The target was the tail assembly chaperone.

Target sequence: MSVKFTLTPNPTFKAPVEIPLPDGQVAKPVMEFKHRDKDSLDALVKNKSIKDPALLGEILAGWDLDEEFGPSSIELLCKNYVMAPKAILTAYINALVDGRRGN

Starting minibinder: SEEEELERAERRLERVRRRAVRRAIRKARREARRRGAPPLTESDIERIRLKIDLDFAVFVREDGLHIADEPVQRLVDEVAAGINDPDRRFRQ

In silico complex, binder last:
């Protein structure tokens, strides 16, 4: 059965995010992302005035973590995991730009 | 001046980005040949360019611009190796 394609994408989608941990392991929480078109994504990532917690708030709609999703939890994530913003943005770009897992 | 240094850094970054794009295309072509896949289309190449542009923007945003502290060649290698793929760090 083929996947139906529409010109109006779902407003959100889920993707795993691979966050490197200090002990060398990789956590893979599933996060829910807001869909954006290419130009909106480009403008957001290149906006030098927006800070990481606010940027992540613009692209995330939820997550499967025990902590309640919200601005305070996003700030805590950024504070405790310096690699998390980059990992989240990378997963977001991969999903939006290349819908299939690499070749 | 600080303005001159910033402009030089930006020109260097643009050269690094262009080199990373060329390397990514060459790598994708080698991979396609190895698998017996069809040659890359123009659409495939444009997707690679877009991906590299966004990955580079994320790299500059999140890791900062350490041009004075980091060799240009190391930055090119990190971007070309797909710094968005955590598993690639363990191959070197």
């Amino acid at each position: 059965m083929s996947v139906k394609f529409t010109l109006t994408p779902n407003p959100t989608f889920k993707a795993p995010v691979e966050i490197p941990l200090p002990d060398g392991q990789v956590a893979k929480p599933v996060m829910e992302f807001k869909h954006r078109d290419k130009d909106s994504l480009d403008a957001l990532v290149k906006n030098k005035s927006i800070k990481d917690p606010a940027l992540l708030g613009e692209i995330l709609a939820g997550w499967d973590l025990d902590e309640e999703f919200g601005p305070s939890s996003i700030e805590l994530l950024c504070k405790n995991y310096v690699m998390a913003p980059k990992a989240i943005l990378t997963a977001y770009i991969n999903a939006l730009v290349d819908g299939r897992r690499g070749n | 001046s600080e303005e001159e240094e910033l402009e030089r850094a930006e020109r260097r970054l643009e050269r690094v980005r262009r080199r990373a794009v060329r390397r990514a295309i060459r790598k994708a072509r080698r991979e396609a040949r190895r698998r017996g896949a069809p040659p890359l289309t123009e659409s495939d190449i444009e997707r690679i360019r877009l991906k590299i542009d966004l990955d580079f923007a994320v790299f500059v945003r999140e890791d900062g611009l350490h041009i004075a502290d980091e060799p240009v060649q190391r930055l090119v290698d990190e971007v070309a190796a797909g710094i968005n793929d955590p598993d690639r760090r363990f191959r070197q």

All structures and binding outcomes below are computational predictions, and none has been measured.

With R61L in place, predicted binding fell relative to the starting binder, which remained the working design. R61, on the binder's second helix, had hydrogen-bonded to the backbone of target N47 and I50, rested against target I50 and L55, and formed a salt bridge with target D52. The candidate could not be placed reliably on the target, but a leucine side chain can make none of those polar bonds, which may explain the loss.

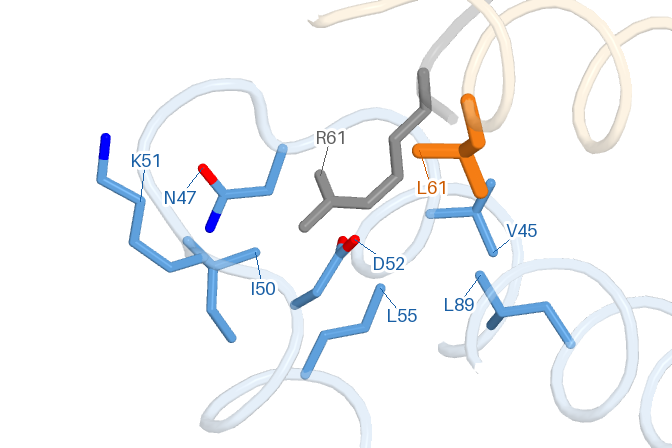
R61L overlaid on the earlier pose near target N47, I50, D52 and L55, with the old side chain gray, the new one orange and target residues blue. Here and below, any dashes link polar atoms that lie close in one sampled model; the text counts only contacts that most of the models share.

The next candidate carried R61E and was predicted to be strongly destabilizing for binding. It gave no dependable bound structure. Glutamate would give up arginine's bonds and also set a negative charge beside target D52, a plausible reason for faring worse than leucine.

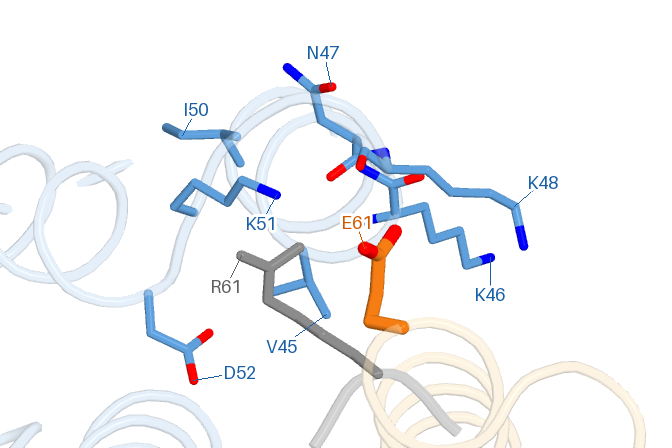
R61E overlaid on the earlier pose, with target N47, I50 and D52.

R35A+E62P came next and worsened predicted binding. R35, on the binder's first helix, had no consistent contact with the target, while E62, on the second, lay against target K86 and near the like charge of target D52. The candidate's placement was uncertain. Proline may have distorted the helix, but neither replacement was tried alone.

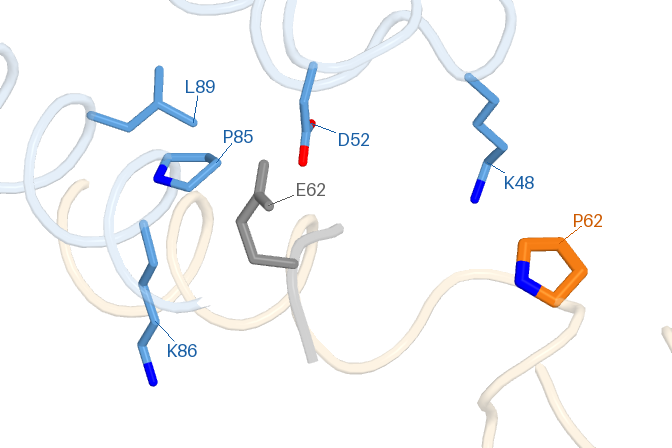
E62P overlaid on the earlier pose, with target D52, P85 and K86.

Compared with the working design, the binder carrying L54Q showed a large loss of predicted affinity. L54, on the second helix, had nestled against target L41, D42 and I93. No reliable complex emerged with glutamine, whose polar amide probably suited this largely hydrophobic patch poorly.

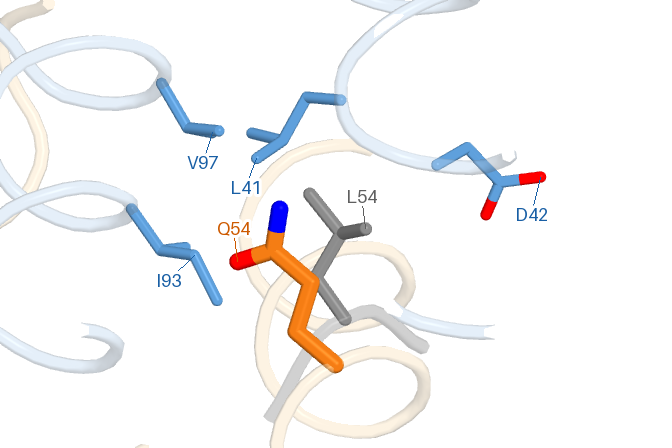
L54Q overlaid on the earlier pose, with target L41, D42 and I93.

R61F yielded a binder expected to grip the target less firmly than the working design. Its bound position was also unresolved. With an aromatic ring failing as leucine and glutamate had, binder position 61 appeared to depend on arginine's charge and hydrogen bond donors more than on bulk.

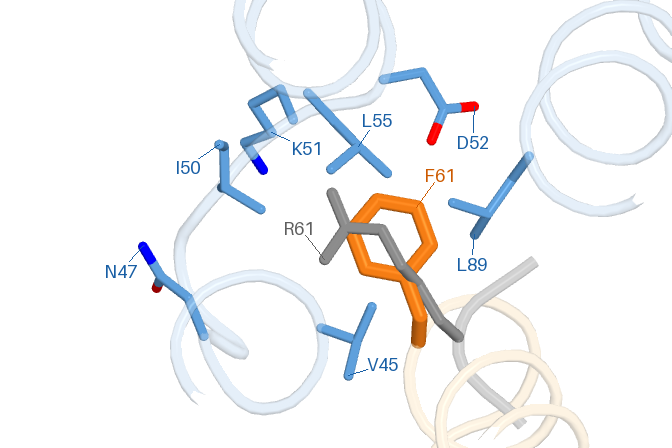
R61F with target N47, I50, D52 and L55.

Applied to the working design, E62F strongly favored binding in the model and was carried forward. Glutamate had touched target K86 while sitting near the acidic target D52. Phenylalanine lay against both P85 and K86 of the target, and the binder shifted its position. The gain plausibly combined relief of charge repulsion with a ring covering the proline and the nonpolar stem of the lysine.

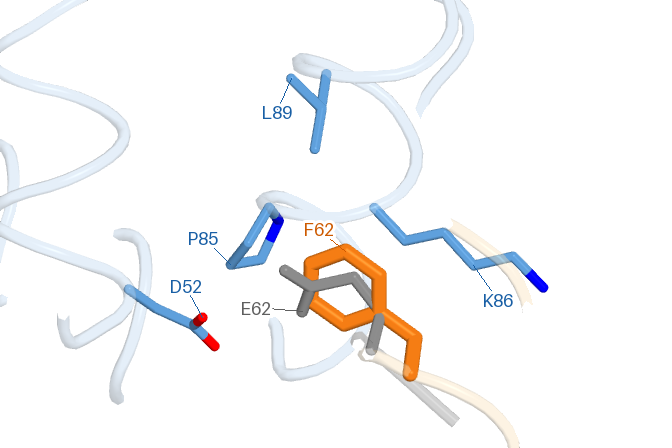
E62F with target D52, P85 and K86.

With D55M added, predicted binding rose, and the replacement joined E62F in the working design. On the binder's second helix, D55 had only grazed target I93, whereas methionine settled against target T90 and I93. Its longer, nonpolar side chain likely matched that surface better than a short, charged one.

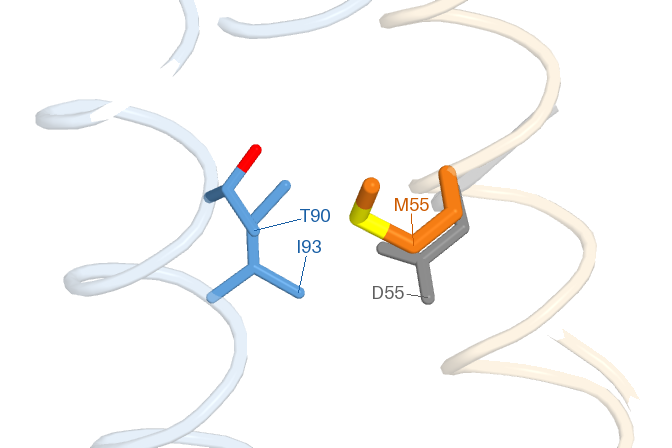
D55M with target T90 and I93.

For R47I+F62H, the computed verdict was weaker binding. R47, on the binder's second helix, had hydrogen-bonded to the backbone of target V97, while isoleucine leaned on target V97 and R101. Histidine still touched target K86 and gained a hydrogen bond to target D52, but left target P85. Elsewhere, binder R61 gained a hydrogen bond to the backbone of target V45, while binder K51, L54 and M55 lost their respective contacts with target N94, V45 and I93. This candidate alone could not separate the two replacements.

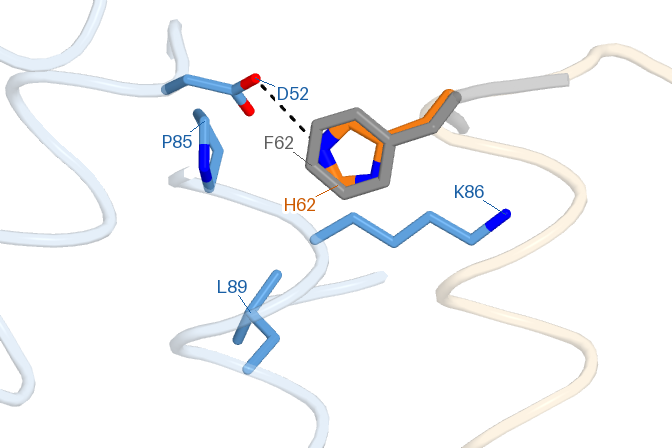
F62H with target D52, P85 and K86.

Next was F62D, which sharply worsened modelled binding. Aspartate only brushed target K86, where phenylalanine had covered it and target P85. Binder R61 gained contact with target I50, but binder K51 lost its hydrogen bond to target N94, binder M55 left target I93, and binder D63 lost its salt bridge to target K86. As with the original glutamate, an acid seemed a poor substitute for the ring.

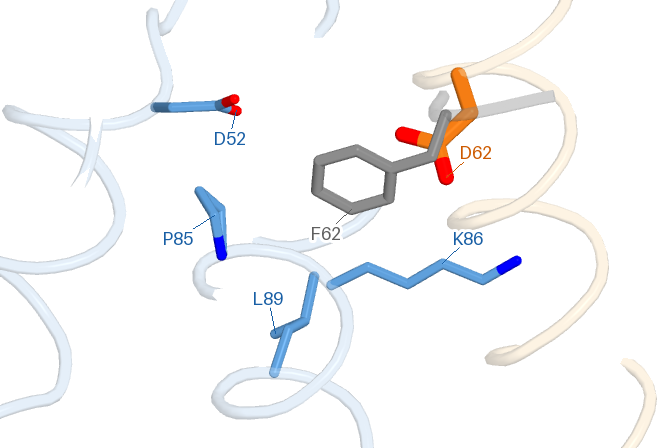
F62D with target D52, P85 and K86.

Against the working design, the binder carrying R47I alone showed essentially no change in predicted affinity and was not kept. The hydrogen bond to the backbone of target V97 gave way to glancing contact with target V97 and D98. That bond therefore looked dispensable, and F62H became the likelier cause of the loss with R47I+F62H.

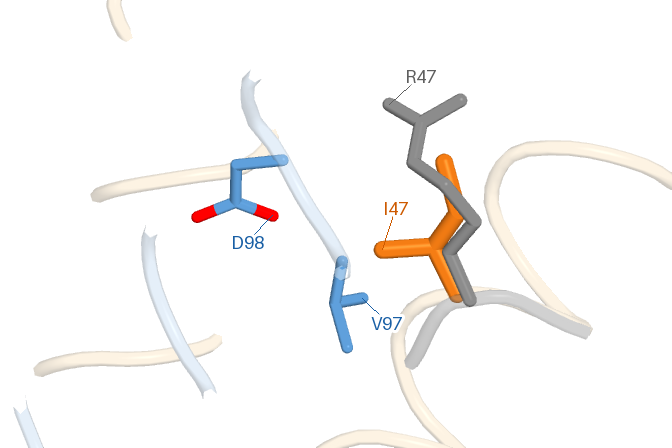
R47I with target V97 and D98.

L54P+F62L gave a binder predicted to hold the target less firmly. Binder L54 had touched target L41, D42, V45 and I93, but proline reached only I93, and leucine at 62 kept target K86 without P85. The binder shifted, bringing its F59 onto target K86 and its R61 onto target V45. Binder K51 lost its bond to target N94, and binder D53 lost both its salt bridge to target K46 and its unfavorable proximity to target D42. Thinner packing and a helix disturbed by proline could each have contributed.

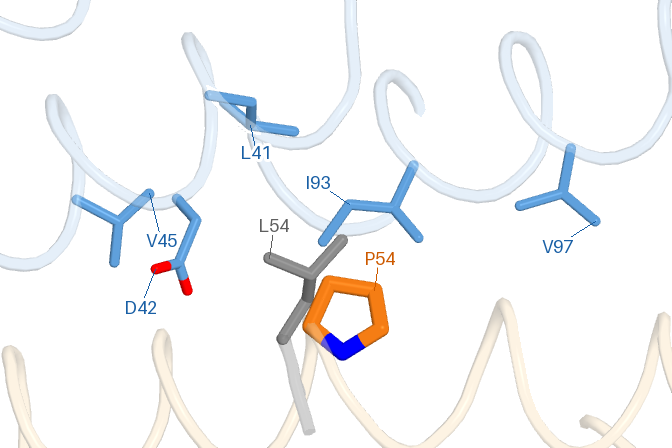
L54P with target L41, D42, V45 and I93.

Applied to the working design, R88A was about neutral for computed binding and was set aside. R88, in a binder loop, had rested against target R100 despite their shared positive charge, and alanine made no lasting contact. Losing the contact and the repulsion may have balanced out, or neither mattered much.

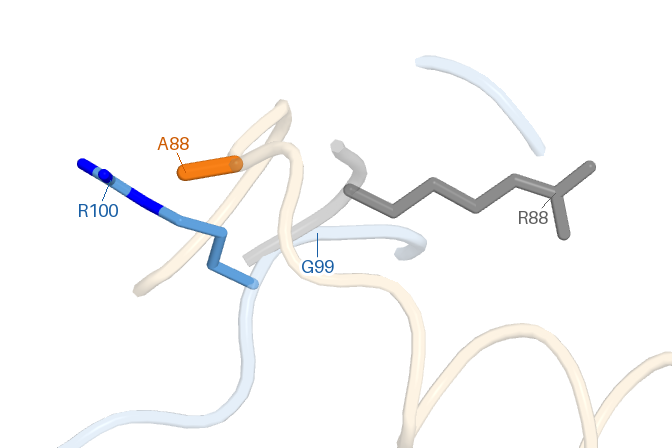
R88A, with the earlier binder overlaid on the new pose, near target G99 and R100.

With L50E in place, predicted binding stayed about level, and the working design was unchanged. L50, on the binder's second helix, had touched target K38 and V97. Glutamate kept K38 and traded V97 for a salt bridge with target R100, which perhaps made up for the lost hydrophobic contact.

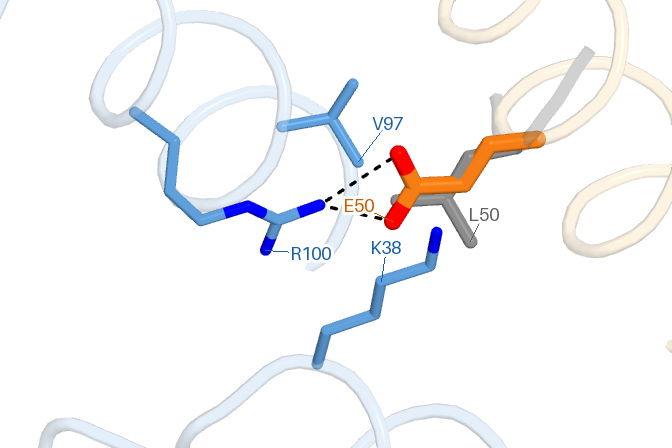
L50E with target K38, V97 and R100.

The candidate F62Y+R88Y was computed to be roughly neutral for binding and was not adopted. Tyrosine at 62 preserved the contacts with target P85 and K86, and also touched and hydrogen-bonded to target D52. Tyrosine at 88 lay against target D98 instead of R100. A six-membered aromatic ring at 62 seemed sufficient, with no evident benefit from the hydroxyl, although the two replacements could have offset each other.

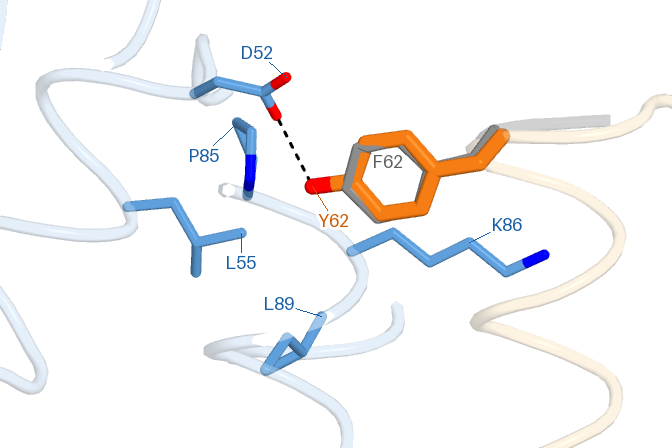
F62Y with target D52, P85 and K86.

M55N+F62Y followed and weakened predicted binding. Tyrosine made the same contacts as in the previous candidate. Asparagine only skimmed target T90, I93 and N94, where methionine had sat against the first two, and binder K51 lost its hydrogen bond to target N94. The contacts suggested lost packing at binder position 55, though M55N was not tested alone.

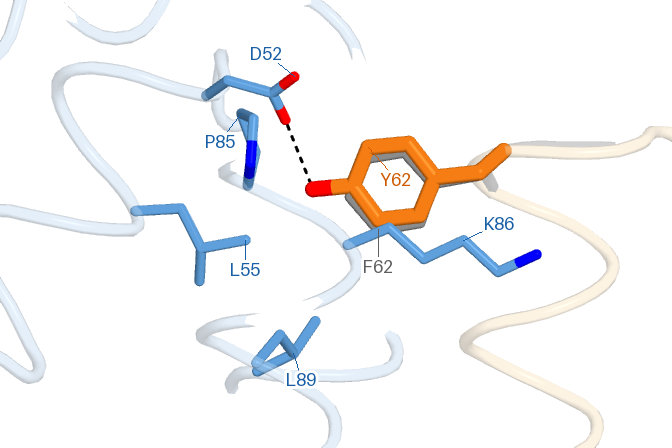
F62Y with target D52, L55, P85, K86 and L89.

Relative to the working design, the binder carrying F90Y showed about the same predicted affinity, so F90 stayed. This binder loop residue had touched target G99, whereas tyrosine found no regular partner, suggesting that the contact contributed little.

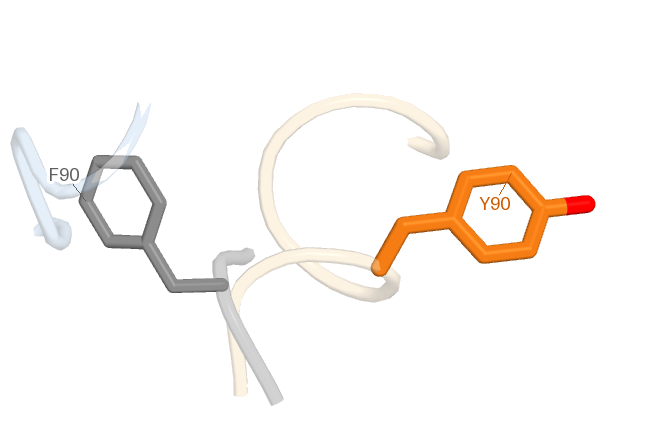
F90Y, with the earlier binder overlaid on the new pose and no target residue close enough to draw.

L50E+L54A produced a binder with a looser predicted grip on the target. Glutamate at 50 touched target K38 and V97, as leucine had. Alanine at 54 retained target I93 but lost target L41, D42 and V45, while binder A57 picked up target V45. Since L50E alone had been neutral, the smaller side chain at 54 was the probable cause.

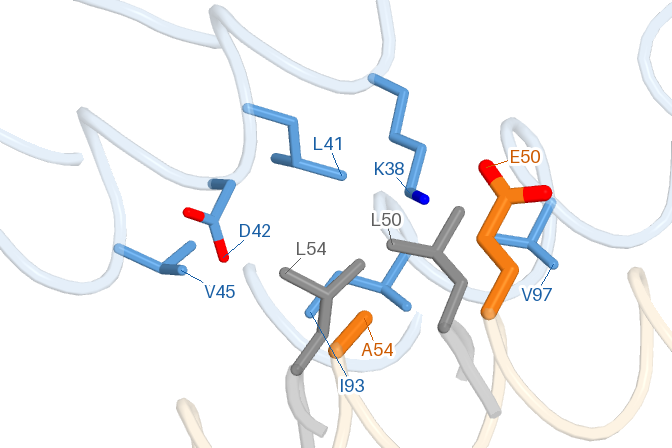
L50E+L54A with target K38, L41, D42, V45, I93 and V97.

Applied to the working design, R88W left modelled binding about where it was and was not retained. Tryptophan exchanged arginine's contact with target R100 for one with target D98. Alanine had given a similar result, so this loop position appeared indifferent to side chain size.

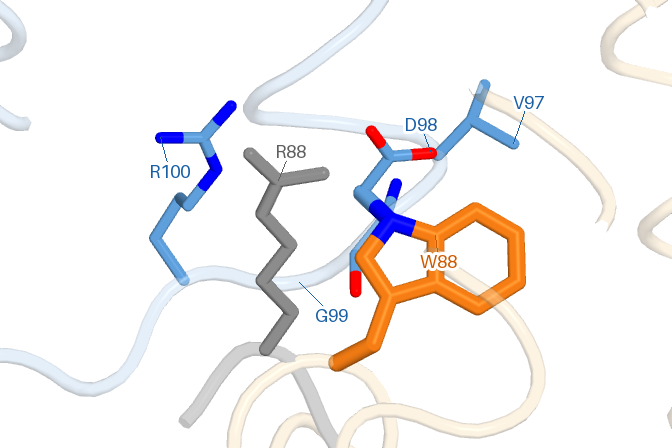
R88W with target D98, G99 and R100.

With L50F+G82T in place, predicted binding rose, and both replacements were kept. Phenylalanine held leucine's contacts with target K38 and V97 and also reached target D42. On the binder's third helix, G82 had made no persistent contact, whereas threonine met target D98. Binder A57 lost its contact with target K46. Both larger side chains plausibly covered more of the target, but their contributions were not separated.

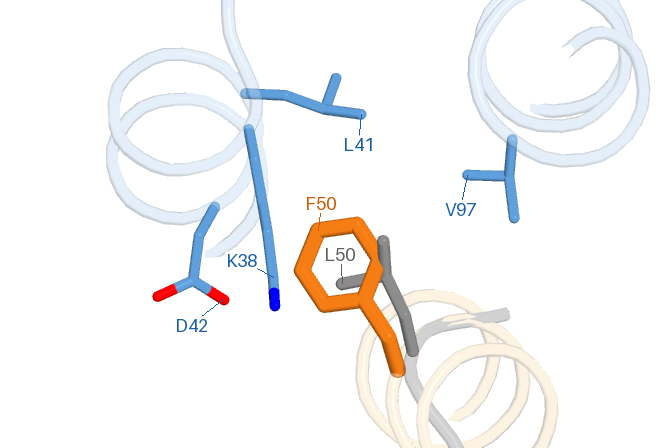
L50F with target K38, D42 and V97.

The best design overall carried L50F+D55M+E62F+G82T. It had a confidently modelled interface and was predicted to bind far better than the starting binder.

Final sequence: SEEEELERAERRLERVRRRAVRRAIRKARREARRRGAPPLTESDIERIRFKIDLMFAVFVRFDGLHIADEPVQRLVDEVAATINDPDRRFRQ

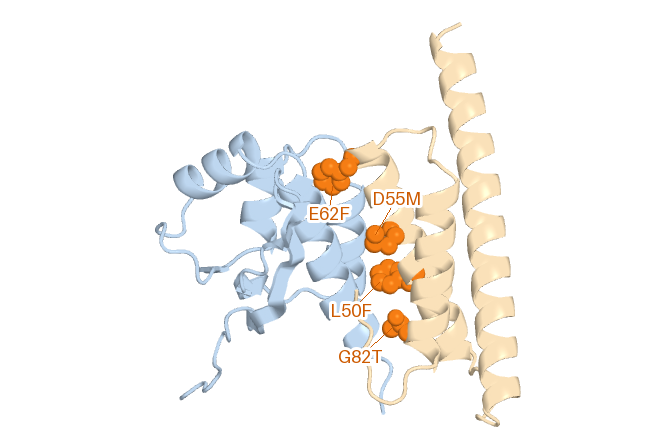
The final complex, with the target pale blue, the binder pale orange and the side chains that differ from the start as orange spheres.

Against this target, the predictions favored a binder whose second helix laid substantial nonpolar side chains along the target's helices. They preferred leucine at binder position 54 against target L41, V45 and I93, methionine at 55 against target T90 and I93, and phenylalanine, or probably tyrosine, at 62 against target P85 and K86. Arginine at 61 outperformed every alternative tried, engaging target D52 and the backbone of target N47 and I50.

Around this core, the best model paired binder K51 with target N94 and D98, binder D53 with target K46, and binder D63 with target K86, although those binder positions were never varied. Phenylalanine at binder position 50 and threonine at 82 were favored as a pair, while positions 47, 88 and 90 tolerated the single replacements tried. The predictions argued against acids at binder positions 55, 61 and 62, against small or polar side chains at 54, and probably against histidine at 62. Proline in the second helix also looked unfavorable, though it was only tried alongside other replacements.